# Side-chain changes in a minibinder for FliS

The target is the flagellar protein FliS from Pseudomonadota.

Target sequence: MSSSTTYRTSMFDGPAAMDWLAPGWRALRLYGKRARQAIEAGDGPTKIDMIMRAQTLLGTMSGIAQSGEEAQLGAALQTIYTALMFCLLRANAQNNAAALEDYDRALAQLDRDMRSNLPTQDAA

Starting minibinder sequence: MGLFEIVLNILRESKEDAEKTMPDSVRDKMVSRLQKAIEWTERLLKEFGVKPDQDFSVLVRKLKERR

Predicted complex (target, then binder):
């Protein structure tokens, strides 16, 4: 048990999980907000760029959820991330800002739920 | 609205959208994936006695208690 890559598998073992998941969720929110703004401005290139970044990050986070020791927690996160992925697909295909509002609402609620019930580990 | 209410609504809306808008070549596959995600979500919540309007942390705690 060694090396820097090992700390990723511990993300699902209590407080350390917030150190890795929360920045990811916040980055997903940022990309979604920028994509929504781009849709509203008619800026197709920025929309596509932000959605692709969100999809790439979401894929990484889904892979982390699959590799965790707690299969059911990983499954719950994967279900949430699947819904987020489809928000991004709909937003991109249809210029659908409402899909990105749902996306952000889910991420905000996830972050809030997890922060209210687990100690914050960012400083440690 | 609880997190899994939001999640289930997204999945159901996405399924309806796929049924209406996706090309025939991928529609059945995508609708099936969405339906399975809905069913998996509902089964997970039912197994642990968690309602969709409850906090996600309730599910997390119940999962850890089973360990």
């Amino acid at each position: 048990m060694s090396s820097s890559t090992t700390y990723r598998t511990s993300m699902f073992d209590g407080p350390a999980a917030m150190d890795w998941l929360a920045p990811g969720w916040r980055a997903l929110r940022l990309y979604g907000k920028r994509a929504r703004q781009a849709i509203e401005a008619g800026d197709g290139p920025t929309k596509i760029d932000m959605i692709m970044r969100a999809q790439t990050l979401l894929g990484t986070m889904s892979g982390i959820a699959q590799s965790g020791e707690e299969a059911q927690l990983g499954a719950a996160l994967q279900t949430i991330y699947t819904a987020l992925m489809f928000c991004l697909l709909r937003a991109n295909a249809q210029n659908n800002a409402a899909a990105l509002e749902d996306y952000d609402r889910a991420l905000a609620q996830l972050d809030r739920d997890m922060r209210s019930n687990l100690p914050t580990q960012d400083a440690a | 609205m609880g997190l899994f209410e939001i999640v289930l609504n997204i999945l159901r809306e996405s399924k309806e959208d796929a049924e209406k808008t996706m090309p025939d070549s991928v529609r059945d596959k995508m609708v099936s994936r969405l339906q399975k995600a809905i069913e998996w979500t509902e089964r997970l919540l039912k197994e642990f006695g968690v309602k969709p309007d409850q906090d996600f942390s309730v599910l997390v705690r119940k999962l850890k208690e089973r360990r």

Every structure and outcome here is a computed prediction, and none rests on a binding measurement.

1. What happens when the binder takes L to F at position 3, L to Y at position 34 and R to N at position 67? The variant scores far below the starting design, which remains the parent sequence, the best so far. In the parent, L3 sits against the target's I80, A106, Q109 and L110, L34 meets target F86, and R67 forms salt bridges with target D13 and E70. The variant cannot be placed reliably on FliS, so crowding and lost charge pairing are only possible causes.

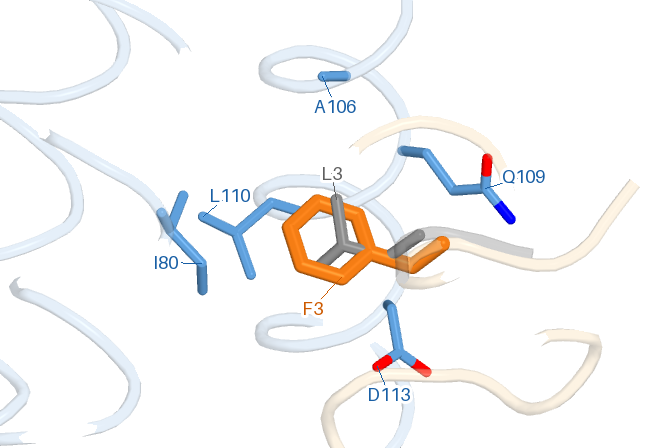
L to F at position 3 near target I80, A106, Q109 and L110, with the old side chain gray, the new one orange and target residues blue. Throughout, dashed lines are the polar contacts of just the one model drawn; some don't hold up in repeat predictions, and the text doesn't count them.

2. How does L to W at position 11, in the binder's first helix, fare? It is predicted to impair binding. Leucine rests on target A83, while tryptophan also reaches T79, T82 and F86, and binder T41 loses its contact with T79. The large ring may gain its reach at the expense of the neighbouring helix.

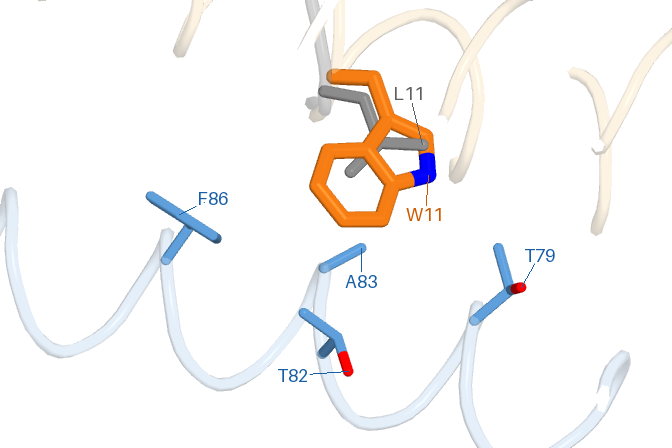
L to W at position 11, with target T79, T82, A83 and F86.

3. Does I to L at position 6 matter? The variant scores level with the parent sequence, which is kept. Both side chains lie against target R105 and A106, suggesting that this first-helix site is indifferent to where the side chain branches.

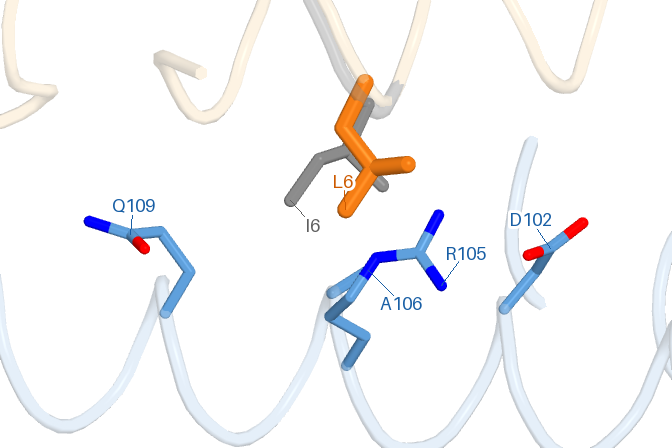
I to L at position 6, with target R105 and A106.

4. What does M to Q at position 1 do? The modelled interface improves, and this variant becomes the parent sequence. At the binder's tip, methionine only grazes target Q109, and glutamine brushes R105 and Q109, while binder I6 gains packing against Q109. A polar amide may suit this polar edge, though such light contacts explain little.

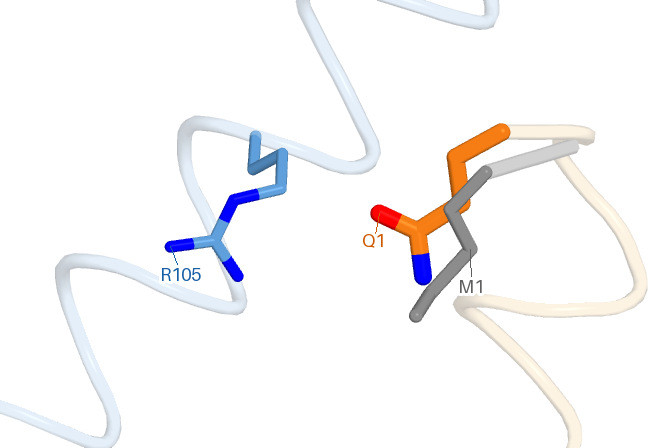
M to Q at position 1, with target R105.

5. What follows from I to V at position 6, D to S at position 17 and W to M at position 40? Predicted binding is about the same, and none is kept. Valine holds target A106 but loses R105 and Q109, and serine preserves the hydrogen bond to target Q94. In the second helix, position 40 shifts from target A75 to T79, while binder V60 gains target N117. Small gains and losses may cancel.

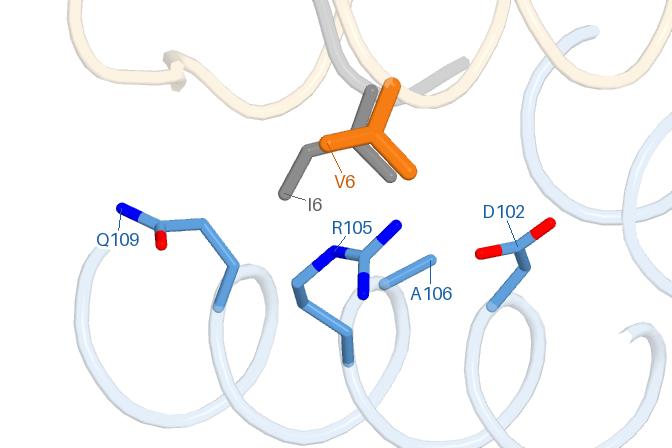
I to V at position 6, with target R105, A106 and Q109.

6. How about I to M at position 10, R to F at position 33 and D to N at position 55? This variant is expected to be a much weaker binder. Methionine retains target A83, C87 and D102, adds L84 and A106, and hydrogen-bonds through its backbone to R90. Position 33 adds target T82 to F86, and N55 replaces a like-charge approach to target D113 with a hydrogen bond. These seemingly favorable contacts do not explain the drop, and no mutation can be singled out.

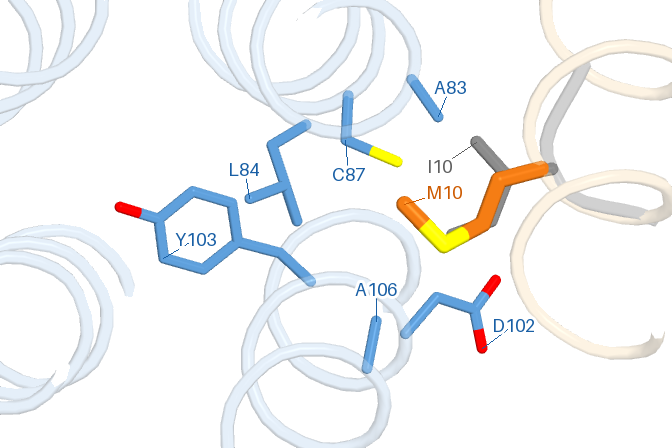
I to M at position 10, with target A83, L84, C87, D102 and A106.

7. What comes of I to Y at position 10, M to W at position 30 and R to I at position 61? The variant scores far below the parent sequence. Beforehand, I10 nestles against target A83, C87 and D102, M30 lies on target F86, and R61 skims target N117. No dependable bound structure emerges afterwards. The aromatic rings may be too bulky, but their effects are not separated.

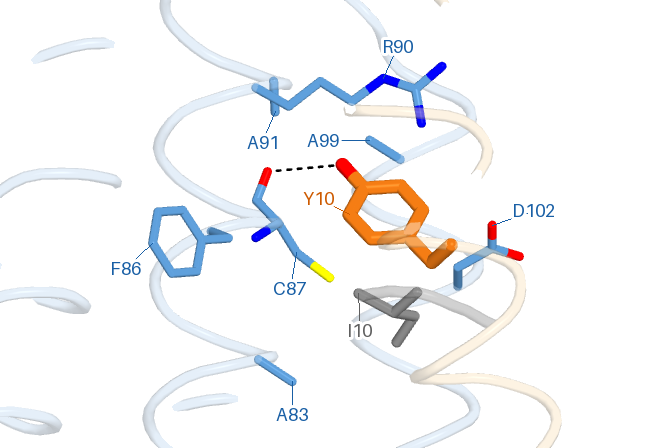
I to Y at position 10, with target A83, C87 and D102.

8. What is the effect of I to L at position 6, L to F at position 59 and V to L at position 60? Together they are predicted to improve binding, and all enter the parent sequence. In the third helix, F59 turns a glancing contact with target A76 into real packing, and L60 does likewise with target M114 and N117. L6 keeps target R105 and A106 but loses Q109, and binder F4 shifts from target I80 to A76. Since leucine at position 6 was neutral in variant 3, fuller hydrophobic packing at 59, 60 or both is the likelier cause.

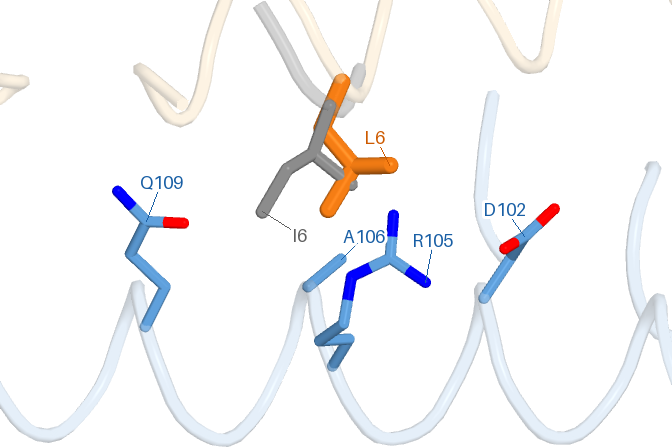
I to L at position 6, with target R105, A106 and Q109.

9. Where do L to M at position 6, L to R at position 11 and T to Y at position 21 lead? The modelled interface deteriorates sharply. M6 trades target R105 for Q109, and position 21 still only grazes target Q94. R11 leaves target A83 for T79 and T82, hydrogen-bonding to T79, while binder S14 loses its hydrogen bond to target R90. Placing a charge in a hydrophobic site is a plausible cost, although it is not tested alone.

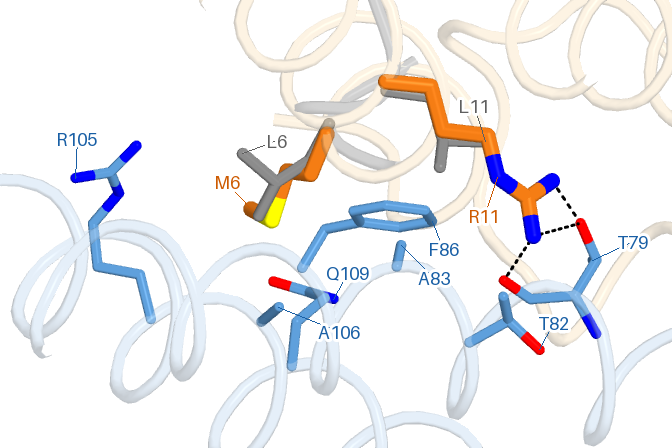
L to R at position 11 and L to M at position 6, with target T79, T82, A83 and A106.

10. How does W to T at position 40 play out? The variant is expected to be a stronger binder and becomes the parent sequence. Tryptophan spans target A75, Q78 and T79, whereas threonine touches only T79. Binder A37 now meets target T79 and T82, and the backbone of binder L3 hydrogen-bonds to target Q109. A short side chain may let the second helix settle more snugly, which the longer methionine of variant 5 perhaps does not.

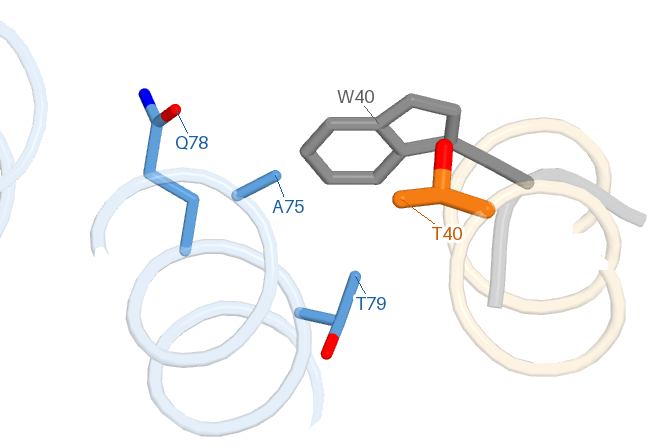
W to T at position 40, with target A75, Q78 and T79.

11. What if the mutation is L to D at position 6? Predicted binding hardly moves, and the parent sequence stays. Aspartate exchanges packing on target R105 and A106 for a salt bridge to R105 and a hydrogen bond to Q109. Polar and hydrophobic contacts appear to be of similar value here.

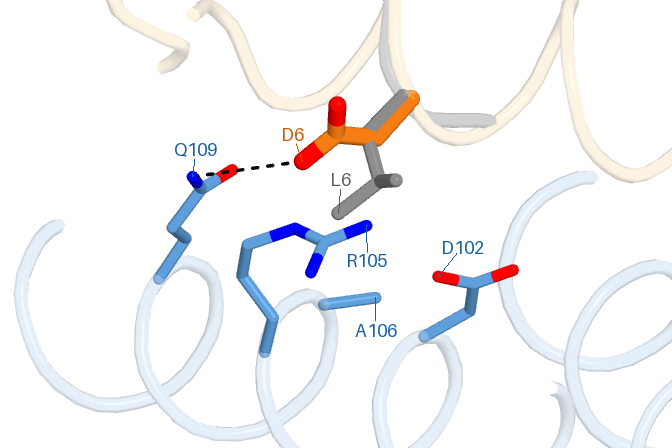
L to D at position 6, with target R105, A106 and Q109.

12. Does F to L at position 56 make a difference? The variant scores about level and is not adopted. Leucine keeps target D113 and M114, including the backbone hydrogen bond to D113, but no longer reaches A76, I80 or L110. New contacts from binder F59 to target Q72 and binder L63 to target E70 may compensate.

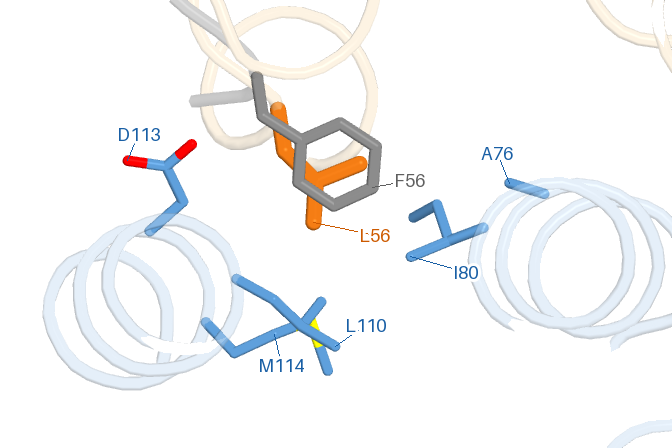
F to L at position 56, with target A76, I80, L110, D113 and M114.

13. What about R to L at position 43, in the second helix? The modelled interface is no better or worse, so arginine stays. It only brushes target Q72, and leucine makes no lasting contact. Hydrogen bonds from binder E47 to target Q72 and binder S57 to target D113 and N117 disappear, apparently at little cost.

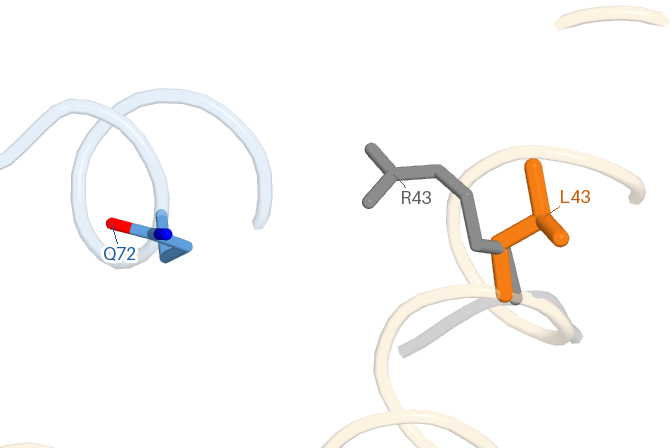
R to L at position 43, with target Q72.

14. How does the design respond to K to T at position 64? Expected binding is much the same, and the parent sequence stands. Lysine, late in the third helix, lies against target F12 and N117 and hydrogen-bonds to the N117 backbone. Threonine gives all this up, suggesting that these contacts are dispensable.

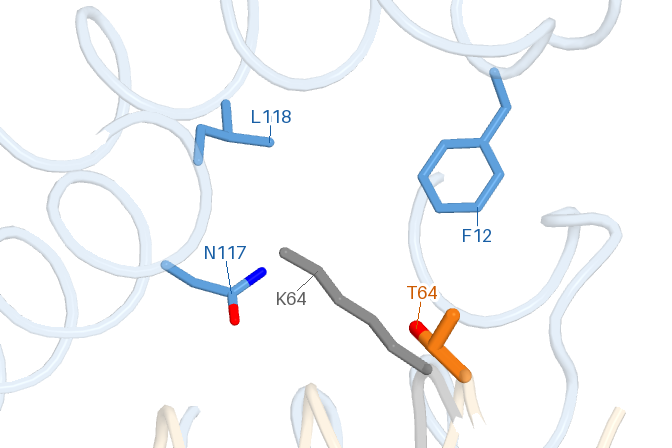
K to T at position 64, with target F12, N117 and L118.

15. What results from L to Q at position 6? The variant scores alongside the parent sequence and is set aside. Glutamine keeps target R105 but loses A106, and the backbones of binder Q1 and L3 stop hydrogen-bonding to target Q109. Position 6 again seems tolerant of a polar side chain.

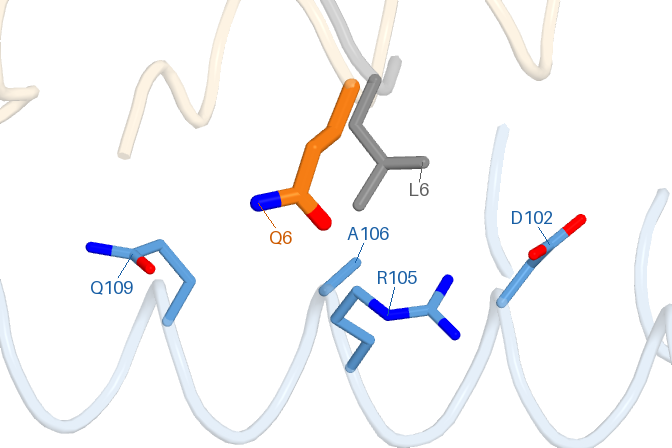
L to Q at position 6, with target R105, A106 and Q109.

16. What does K to S at position 64 bring? Predicted binding is essentially unchanged, and lysine is retained. Like threonine, serine abandons target F12 and N117 without finding another partner. The agreement supports the idea that a long, charged side chain is optional here.

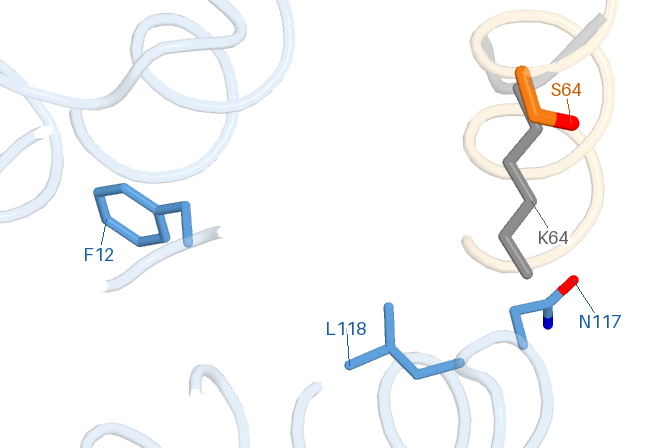
K to S at position 64, with target F12, N117 and L118.

17. How do N to D at position 9, K to R at position 29 and M to A at position 30 fare together? They score about even with the parent sequence and are not carried forward. Positions 9 and 29 have no persistent target contact before or after. Alanine still touches target F86, so methionine's length may be unnecessary.

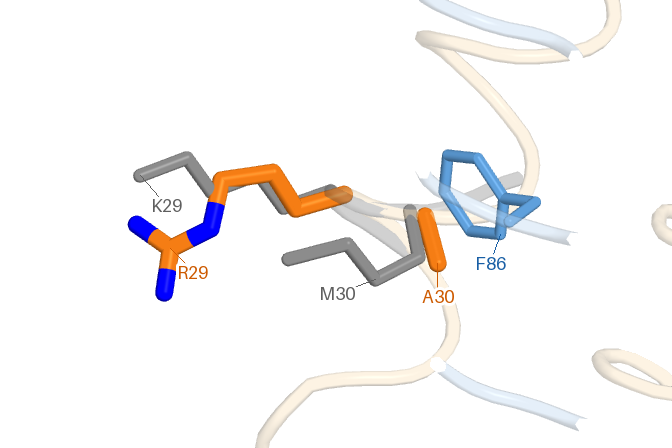
M to A at position 30 and K to R at position 29, with target F86.

18. What happens with L to V at position 34? The modelled interface holds steady, and leucine remains. Both residues meet target F86 from the second helix, and binder D17 gains a contact with target R90. A smaller hydrophobic group seems sufficient beside the F86 ring.

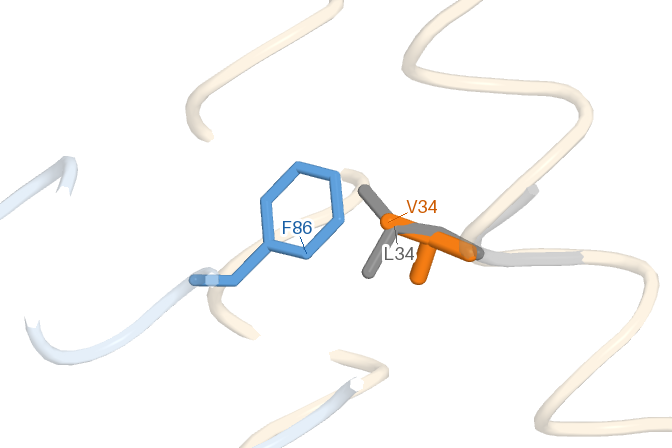
L to V at position 34, with target F86.

The best design overall is variant 10, which scores far above the start. It carries M to Q at position 1, I to L at position 6, W to T at position 40, L to F at position 59 and V to L at position 60.

Final sequence: QGLFELVLNILRESKEDAEKTMPDSVRDKMVSRLQKAIETTERLLKEFGVKPDQDFSVFLRKLKERR

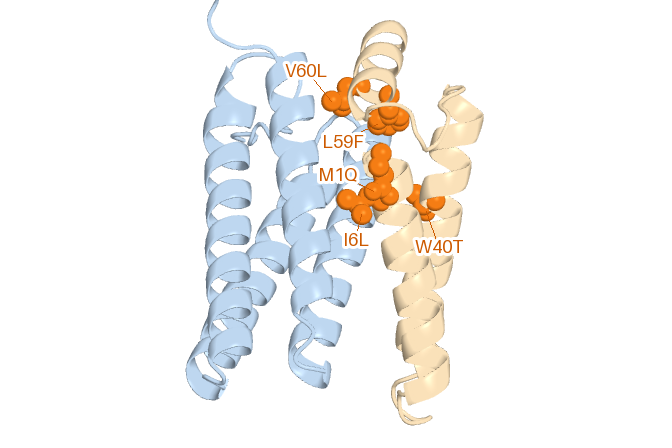
The final complex, with the target pale blue, the binder pale orange and side chains that differ from the start as orange spheres.

For FliS, the predictions favor a hydrophobic face spread over all three binder helices. In the first, the aliphatic L3, V7, I10 and L11 cover target I80, A83, C87, A106 and L110. In the second, modest hydrophobic groups at 30 and 34 flank target F86, and the small A37 and T40 sit against target T79, with threonine preferred to tryptophan at 40. In the third, the favored combination is F59 on target A76 and L60 on target M114 and N117, with either phenylalanine or leucine at 56.

Around that face, the predictions favor glutamine over methionine at position 1. The best model also pairs binder E13 with target R90, D17 with target Q94 and R67 with target D13 and E70, though no variant isolates these pairings. Positions 6, 43 and 64 tolerate quite different chemistry. The predictions argue against tryptophan at 11 and, less certainly because the mutations come in groups, against arginine at 11, methionine or tyrosine at 10, and aromatic rings at 3, 30, 33 and 34. A side chain that touches more of FliS is not necessarily predicted to bind it better.